Researcher: The target is bacterial L-ectoine synthase: MIVVDKNDLLGTARDAAGPGWSSLRLLVKSDGMGFSMTETKVMPGTVLDLEYKHHIEACYCLSGSGRIVETDTGVEHVITPGVLYAPNAHDAHQVIVEGDVPFHLICVFSPALQGDEVHGPDGSYASS

The starting minibinder is: MLSAAEMLRHAAIIKEALKKDFLEAEGTDDFNKVVVYDPETGEYLVYLYAGEEFGEENAALIYRAYLEDGQLYYRRDDEEEARPAN

The two are predicted to dock like this:
């Protein structure tokens, strides 16, 4: 049985960040679920241009809003709270934040993305 | 302040310019990209990732882009020479 309180992840290796985004890694590959799950924020002024060649993804909007652009067709989707989008064919897409608040998502990846390393009993890293 | 539509248009122009550069130099453009607008400088930072880890320390390359007299320019973060994007 896995139970995760996101507040226990703050400041740990599961509290990941990069340019224009942050992500709490709620479930990672080593949890054995067959998928990973994150709570992600994308900040105003950020455009992500993504293609996950080995994963499919589903993202559910909690707050804020964003626009998803399918790269190959130019088709646009407005994502607001309660809307889910899912690149289910390794779809190249862009994520654009609308407005002045973070685009706040729950994201699931299958198979799991590489998560942060979890130290083994001897202090070694389990992966990289 | 730029609109989301203008930022998307600029990101598309910059992405296409980088794609052409990497296709010419390497024969492929296989990067995930993160474009961030910095309102303090009025510039874009463009992070190129060869892998699936999108931390700042994981970027393979970083570019800067800016608008000057209606023309977008871009350069590597560690270089002085800028090129027009279109």
């Amino acid at each position: 049985m896995i139970v995760v309180d996101k507040n226990d992840l703050l400041g740990t290796a599961r509290d990941a960040a990069g340019p224009g985004w942050s992500s709490l890694r709620l479930l990672v590959k080593s949890d054995g679920m067959g998928f990973s799950m994150t709570e992600t924020k994308v900040m105003p002024g950020t455009v992500l241009d993504l293609e996950y060649k080995h994963h499919i993804e589903a993202c559910y909007c909690l707050s804020g809003s964003g626009r998803i652009v399918e790269t190959d067709t130019g088709v646009e989707h407005v994502i607001t709270p309660g809307v889910l989008y899912a690149p289910n064919a390794h779809d190249a897409h862009q994520v654009i934040v609308e407005g002045d608040v973070p685009f706040h998502l729950i994201c699931v990846f299958s198979p799991a993305l590489q998560g942060d390393e979890v130290h083994g009993p001897d202090g070694s890293y389990a992966s990289s | 302040m730029l609109s989301a539509a203008e930022m998307l248009r600029h990101a598309a122009i910059i992405k296409e310019a980088l794609k052409k550069d990497f296709l010419e130099a390497e024969g492929t453009d296989d990067f995930n990209k993160v474009v961030v607008y910095d309102p303090e400088t009025g510039e874009y930072l463009v992070y190129l990732y060869a892998g699936e880890e999108f931390g700042e320390e994981n970027a393979a390359l970083i570019y800067r882009a800016y608008l000057e007299d209606g023309q977008l320019y871009y350069r590597r973060d560690d270089e002085e020479e800028a090129r027009p994007a279109n």

Where do they meet?

Modeller: The binder's first strand pairs with the target backbone at Gly45, Val47 and Asp49. Its first helix lies against target Ile96 and Asp49, and a loop reaches target Trp21 and Arg25. All structures and outcomes here are computed predictions, so real binding may differ.

Researcher: Binder Glu53, in that loop, forms a salt bridge with target Arg25. Does Glu53Leu make the binder hold more firmly?

Modeller: Yes, more firmly in the prediction, and it becomes the running best. The pose shifts, and leucine packs against target Trp21, Leu48 and Leu50, with a backbone hydrogen bond to Tyr52. Covering this hydrophobic patch probably outweighs the lost bridge.

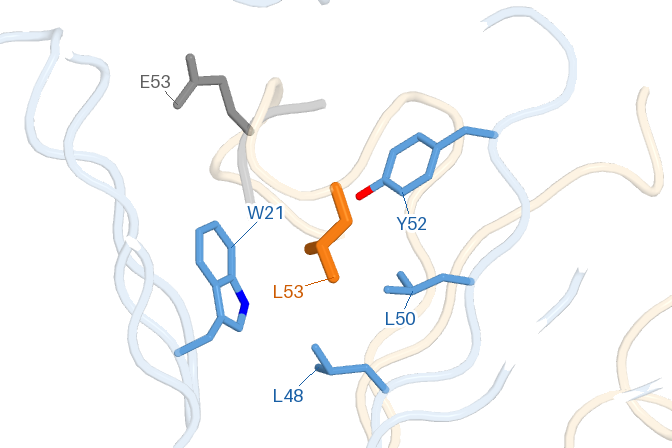
Glu53Leu beside target Trp21, Leu48, Leu50 and Tyr52, with the old side chain gray, the new orange and the target blue. The close-ups each come from a single predicted structure, whose polar contacts are dashed; the discussion ignores those that don't recur across predictions.

Researcher: Binder Asn32, in the first strand, touches target Leu50 and hydrogen-bonds to the Glu51 backbone. Does Asn32Gln improve affinity over the running best?

Modeller: No, predicted affinity is far poorer. Glutamine keeps both contacts, but binder Glu52 and Glu57 lose their packing on target Tyr52 and Ala16, respectively. That hardly explains so large a drop.

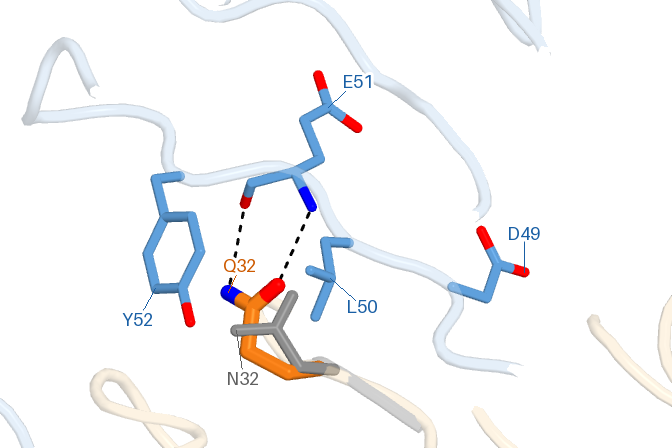
Asn32Gln near target Leu50, Glu51 and Tyr52.

Researcher: Next along the strand, binder Lys33 has backbone pairing, packing and a salt bridge with target Asp49. Is Lys33Leu likely to hurt?

Modeller: No, it is predicted to help, and it is kept. The pairing and packing survive without the bridge. Binder Lys15 also bridges to Asp49, so a second lysine may be dispensable, though the gain itself is unexplained.

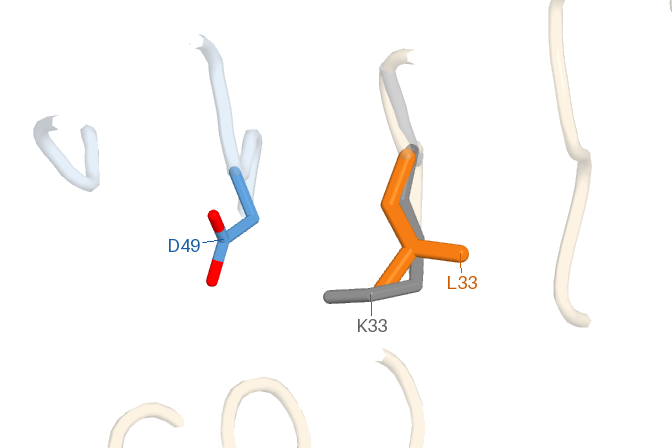
Lys33Leu beside target Asp49.

Researcher: That Lys15 sits in the first helix and also packs against target Asp49. Does Lys15Gln tighten the hold?

Modeller: No, the modelled hold is looser. Glutamine still packs there, but being neutral it loses the salt bridge, the likely cost.

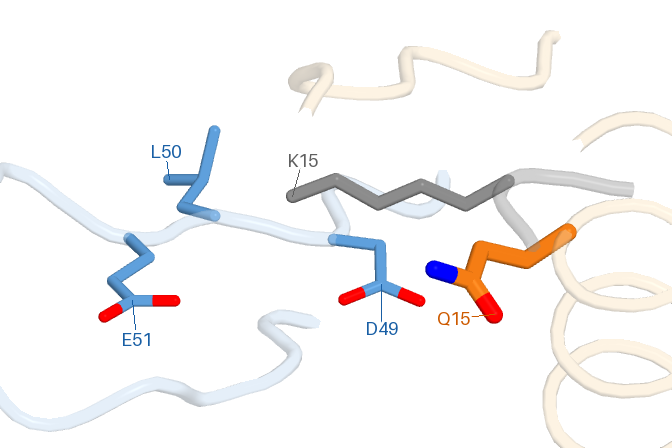
Lys15Gln near target Asp49.

Researcher: Binder Gly55, in a loop, has no steady target contact. Does Gly55Ala give better affinity?

Modeller: No, predicted affinity is about equal, so glycine stays. Alanine only grazes target Ala17, Gly18, Pro19 and Trp21, apparently too lightly to matter.

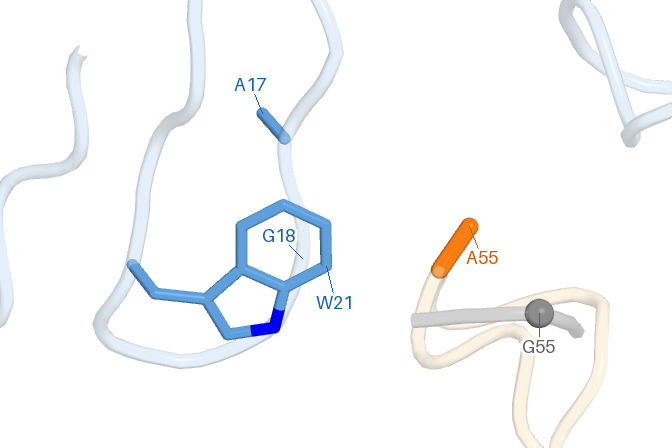
Gly55Ala near target Ala17, Gly18 and Trp21.

Researcher: Does Lys15Leu, putting a hydrophobic residue where lysine bridges to target Asp49, harm the interaction?

Modeller: Yes, severely, in the prediction. Leucine packs against Asp49 but offers its carboxylate neither charge nor hydrogen bonds, probably a poor match.

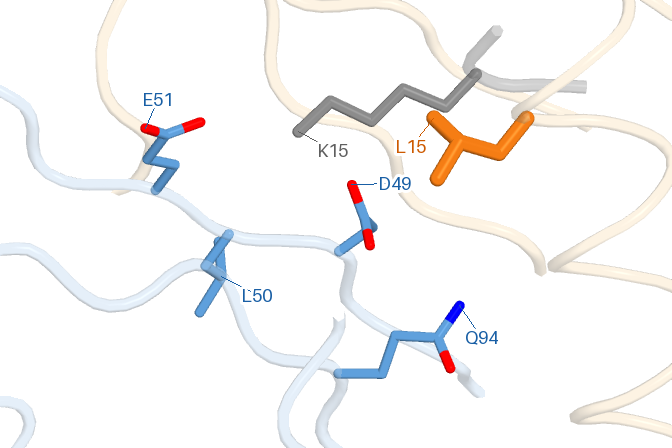
Lys15Leu near target Asp49, Leu50 and Glu51.

Researcher: Binder Tyr47, in the second strand, rests on target Pro19. Is the grip firmer with Tyr47Phe?

Modeller: No, it is predicted to be about as firm, and tyrosine stays. Phenylalanine rests on the same proline, suggesting the hydroxyl adds little.

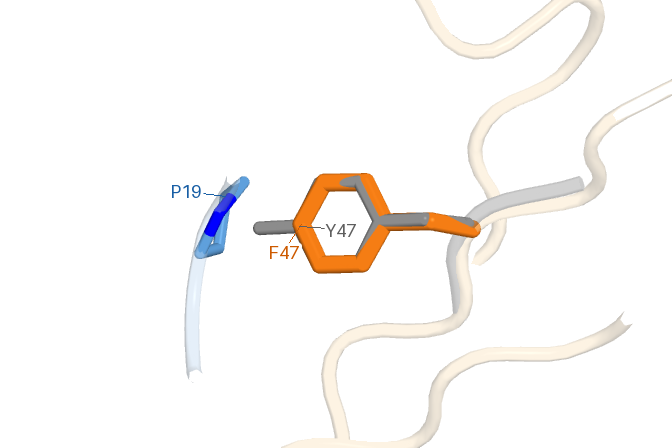
Tyr47Phe beside target Pro19.

Researcher: Binder Leu8, in the first helix, packs against target Val69, Gln94 and Ile96. Does Leu8Asn raise affinity?

Modeller: No, computed affinity falls. Asparagine hydrogen-bonds to Gln94 and still touches Ile96, but loses Val69. This largely nonpolar surface seems to prefer a hydrophobic partner.

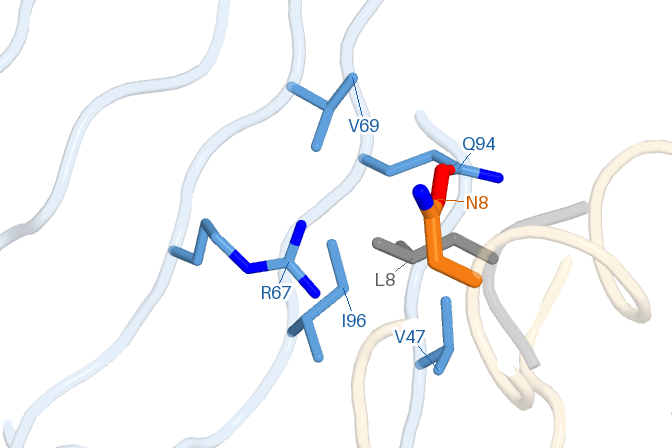
Leu8Asn among target Val69, Gln94 and Ile96.

Researcher: Lys15Glu reverses the charge of the binder's partner for target Asp49. Is that likely to hurt?

Modeller: Yes, it is expected to. Glutamate keeps the packing but puts like charges together. Still, it fares better than leucine, perhaps because a flexible polar side chain can stay hydrated.

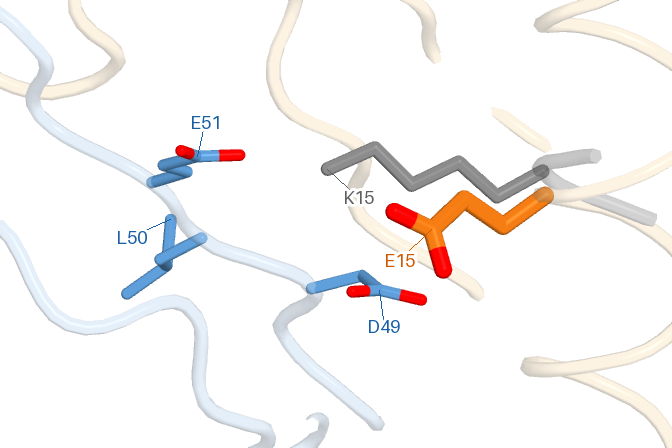
Lys15Glu near target Asp49.

Researcher: Does the mutant hold more firmly with Lys15Val, a short branched residue at that same salt bridge?

Modeller: No, far less firmly in the model. Valine scarcely reaches target Asp49, and the pose shifts. New contacts, including binder Val36 on target Gly20, apparently cannot make up for the bridge.

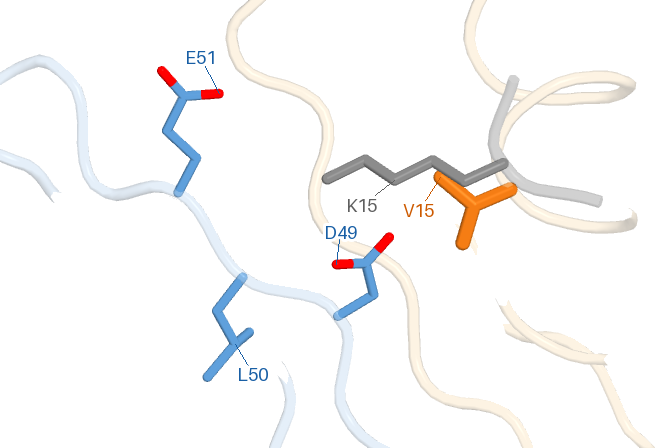
Lys15Val near target Asp49.

Researcher: Binder Asn32 still touches target Leu50 and bonds to the Glu51 backbone. Is affinity better with Asn32Arg?

Modeller: No, expected affinity is about equal, so it is not kept. Arginine trades the backbone bond for a salt bridge with Glu51, but sits near the positive target Lys53. The pose shifts, moving binder Phe54 from target Trp21 to Leu113. Gains and losses may cancel.

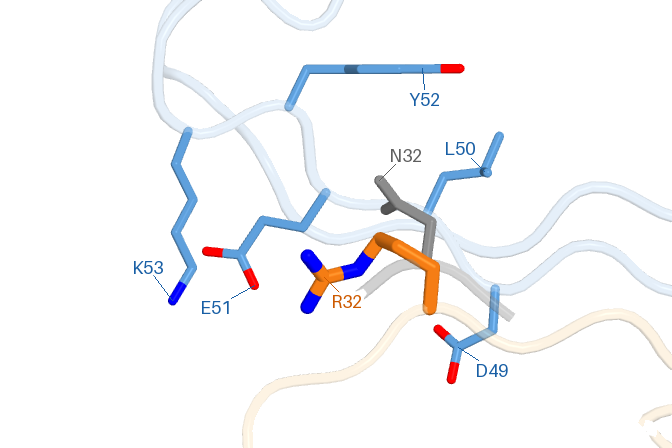
Asn32Arg near target Leu50, Glu51 and Lys53.

Researcher: Does Lys15Pro, placing proline where the helix meets target Asp49, weaken the interaction?

Modeller: Yes, the predicted loss is large. Proline makes no steady contact, and binder Met7 and Ala11 lose target Gly45 and Val47, respectively. Besides removing the bridge, it probably distorts the helix.

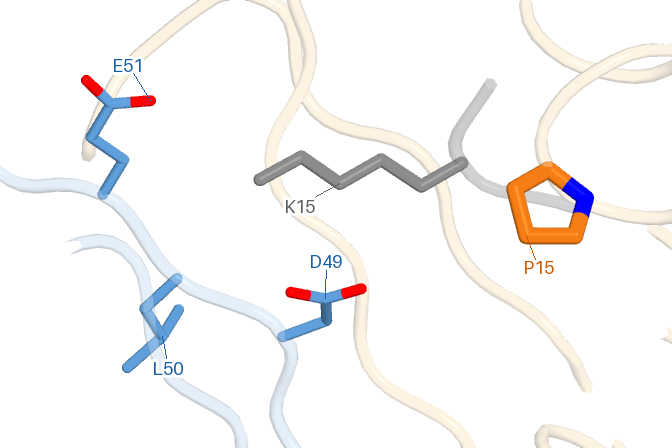
Lys15Pro near target Asp49.

Researcher: Does Tyr47Trp, a larger ring against target Pro19, strengthen the hold?

Modeller: No, the modelled hold is much the same, and tyrosine remains. Tryptophan keeps the proline contact while the pose shifts: binder Glu52 gains a bridge to target Arg25, and binder Phe54 leaves target Trp21. Any of the three rings seems to serve.

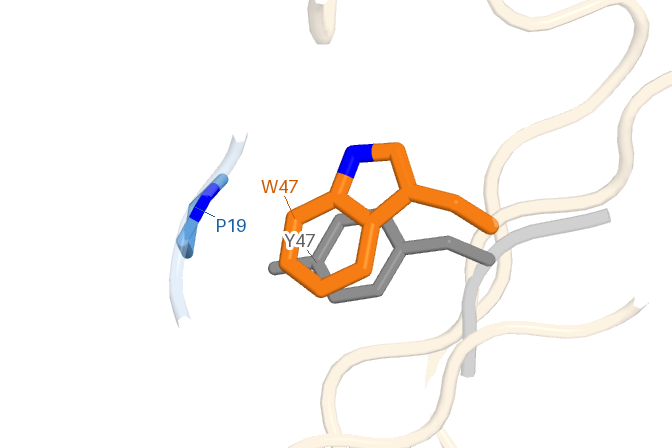
Tyr47Trp beside target Pro19.

Researcher: Binder Asp30, in the loop before the first strand, now only brushes target Lys53. Does Asp30Tyr improve affinity?

Modeller: Yes, predicted affinity is better, making this the running best. Tyrosine packs against target Glu51 and Lys53 and hydrogen-bonds to the Glu51 backbone. Its reach and broad ring probably engage this loop better than aspartate does.

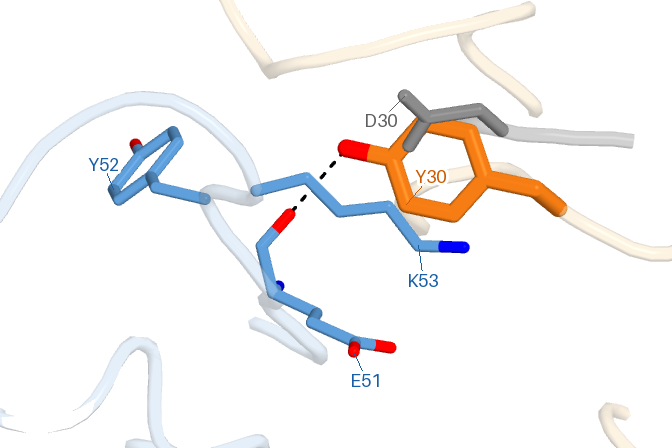
Asp30Tyr near target Glu51, Tyr52 and Lys53.

Researcher: Binder Lys19, in the first helix, makes no steady target contact. Is Lys19Ala likely to hurt?

Modeller: Yes, the prediction is worse. Alanine makes no steady contact either, while binder Val34 moves from target Trp21 to Pro19. The effect may be indirect, and the contacts do not settle it.

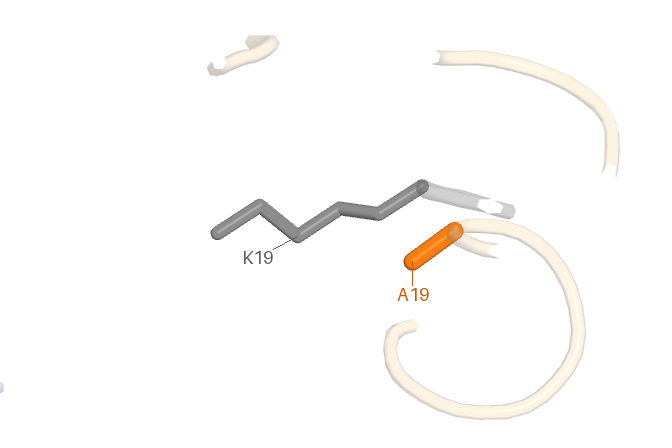
Lys19Ala, with no target residue close enough to draw.

Researcher: With Leu33 and Tyr30 now in the binder, Asn32 keeps its contacts with target Leu50 and the Glu51 backbone. Does Asn32Gln give a firmer hold here?

Modeller: Yes, the predicted hold is firmer, and it is kept. Glutamine retains both contacts and adds target Tyr52. Binder Tyr30 gains a hydrogen bond to the target Lys53 backbone, and binder Tyr49 one to target Trp21. This replacement fares far worse in the earlier mutant, so its value seems to depend on Leu33, Tyr30 or both.

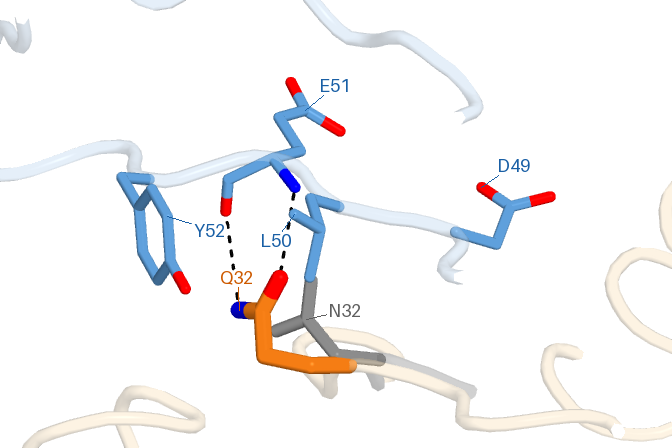
Asn32Gln near target Leu50, Glu51 and Tyr52.

Researcher: Which design is best overall?

Modeller: The one combining Glu53Leu, Lys33Leu, Asp30Tyr and Asn32Gln, which is predicted to be far better than the start, with a confidently modelled interface: MLSAAEMLRHAAIIKEALKKDFLEAEGTDYFQLVVVYDPETGEYLVYLYAGELFGEENAALIYRAYLEDGQLYYRRDDEEEARPAN

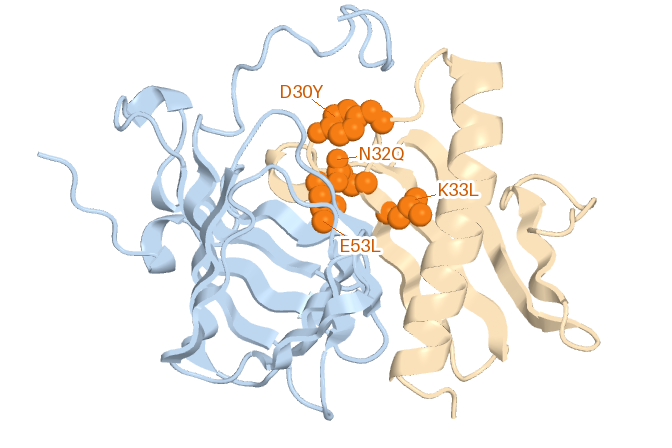
The final complex, with the target pale blue, the binder pale orange and the changed side chains as orange spheres.

Researcher: What does this target want from a binder?

Modeller: The predictions favor a strand paired with the target backbone through binder positions 33, 35 and 37, with leucine over lysine at 33. They favor hydrophobic side chains at binder 53, against target Trp21, Leu48 and Leu50, and at binder 8, against target Val69 and Ile96. Binder Lys15 supplies the positive charge for target Asp49, and an aromatic ring at binder 47 covers target Pro19. Binder Tyr30 bonds to the target's loop backbone, with Gln32 favored only once Tyr30 and Leu33 are present.

They argue against losing the charge at binder 15, especially to leucine, valine or proline, against asparagine at 8, and against trimming Lys19 to alanine merely because it lacks a steady contact.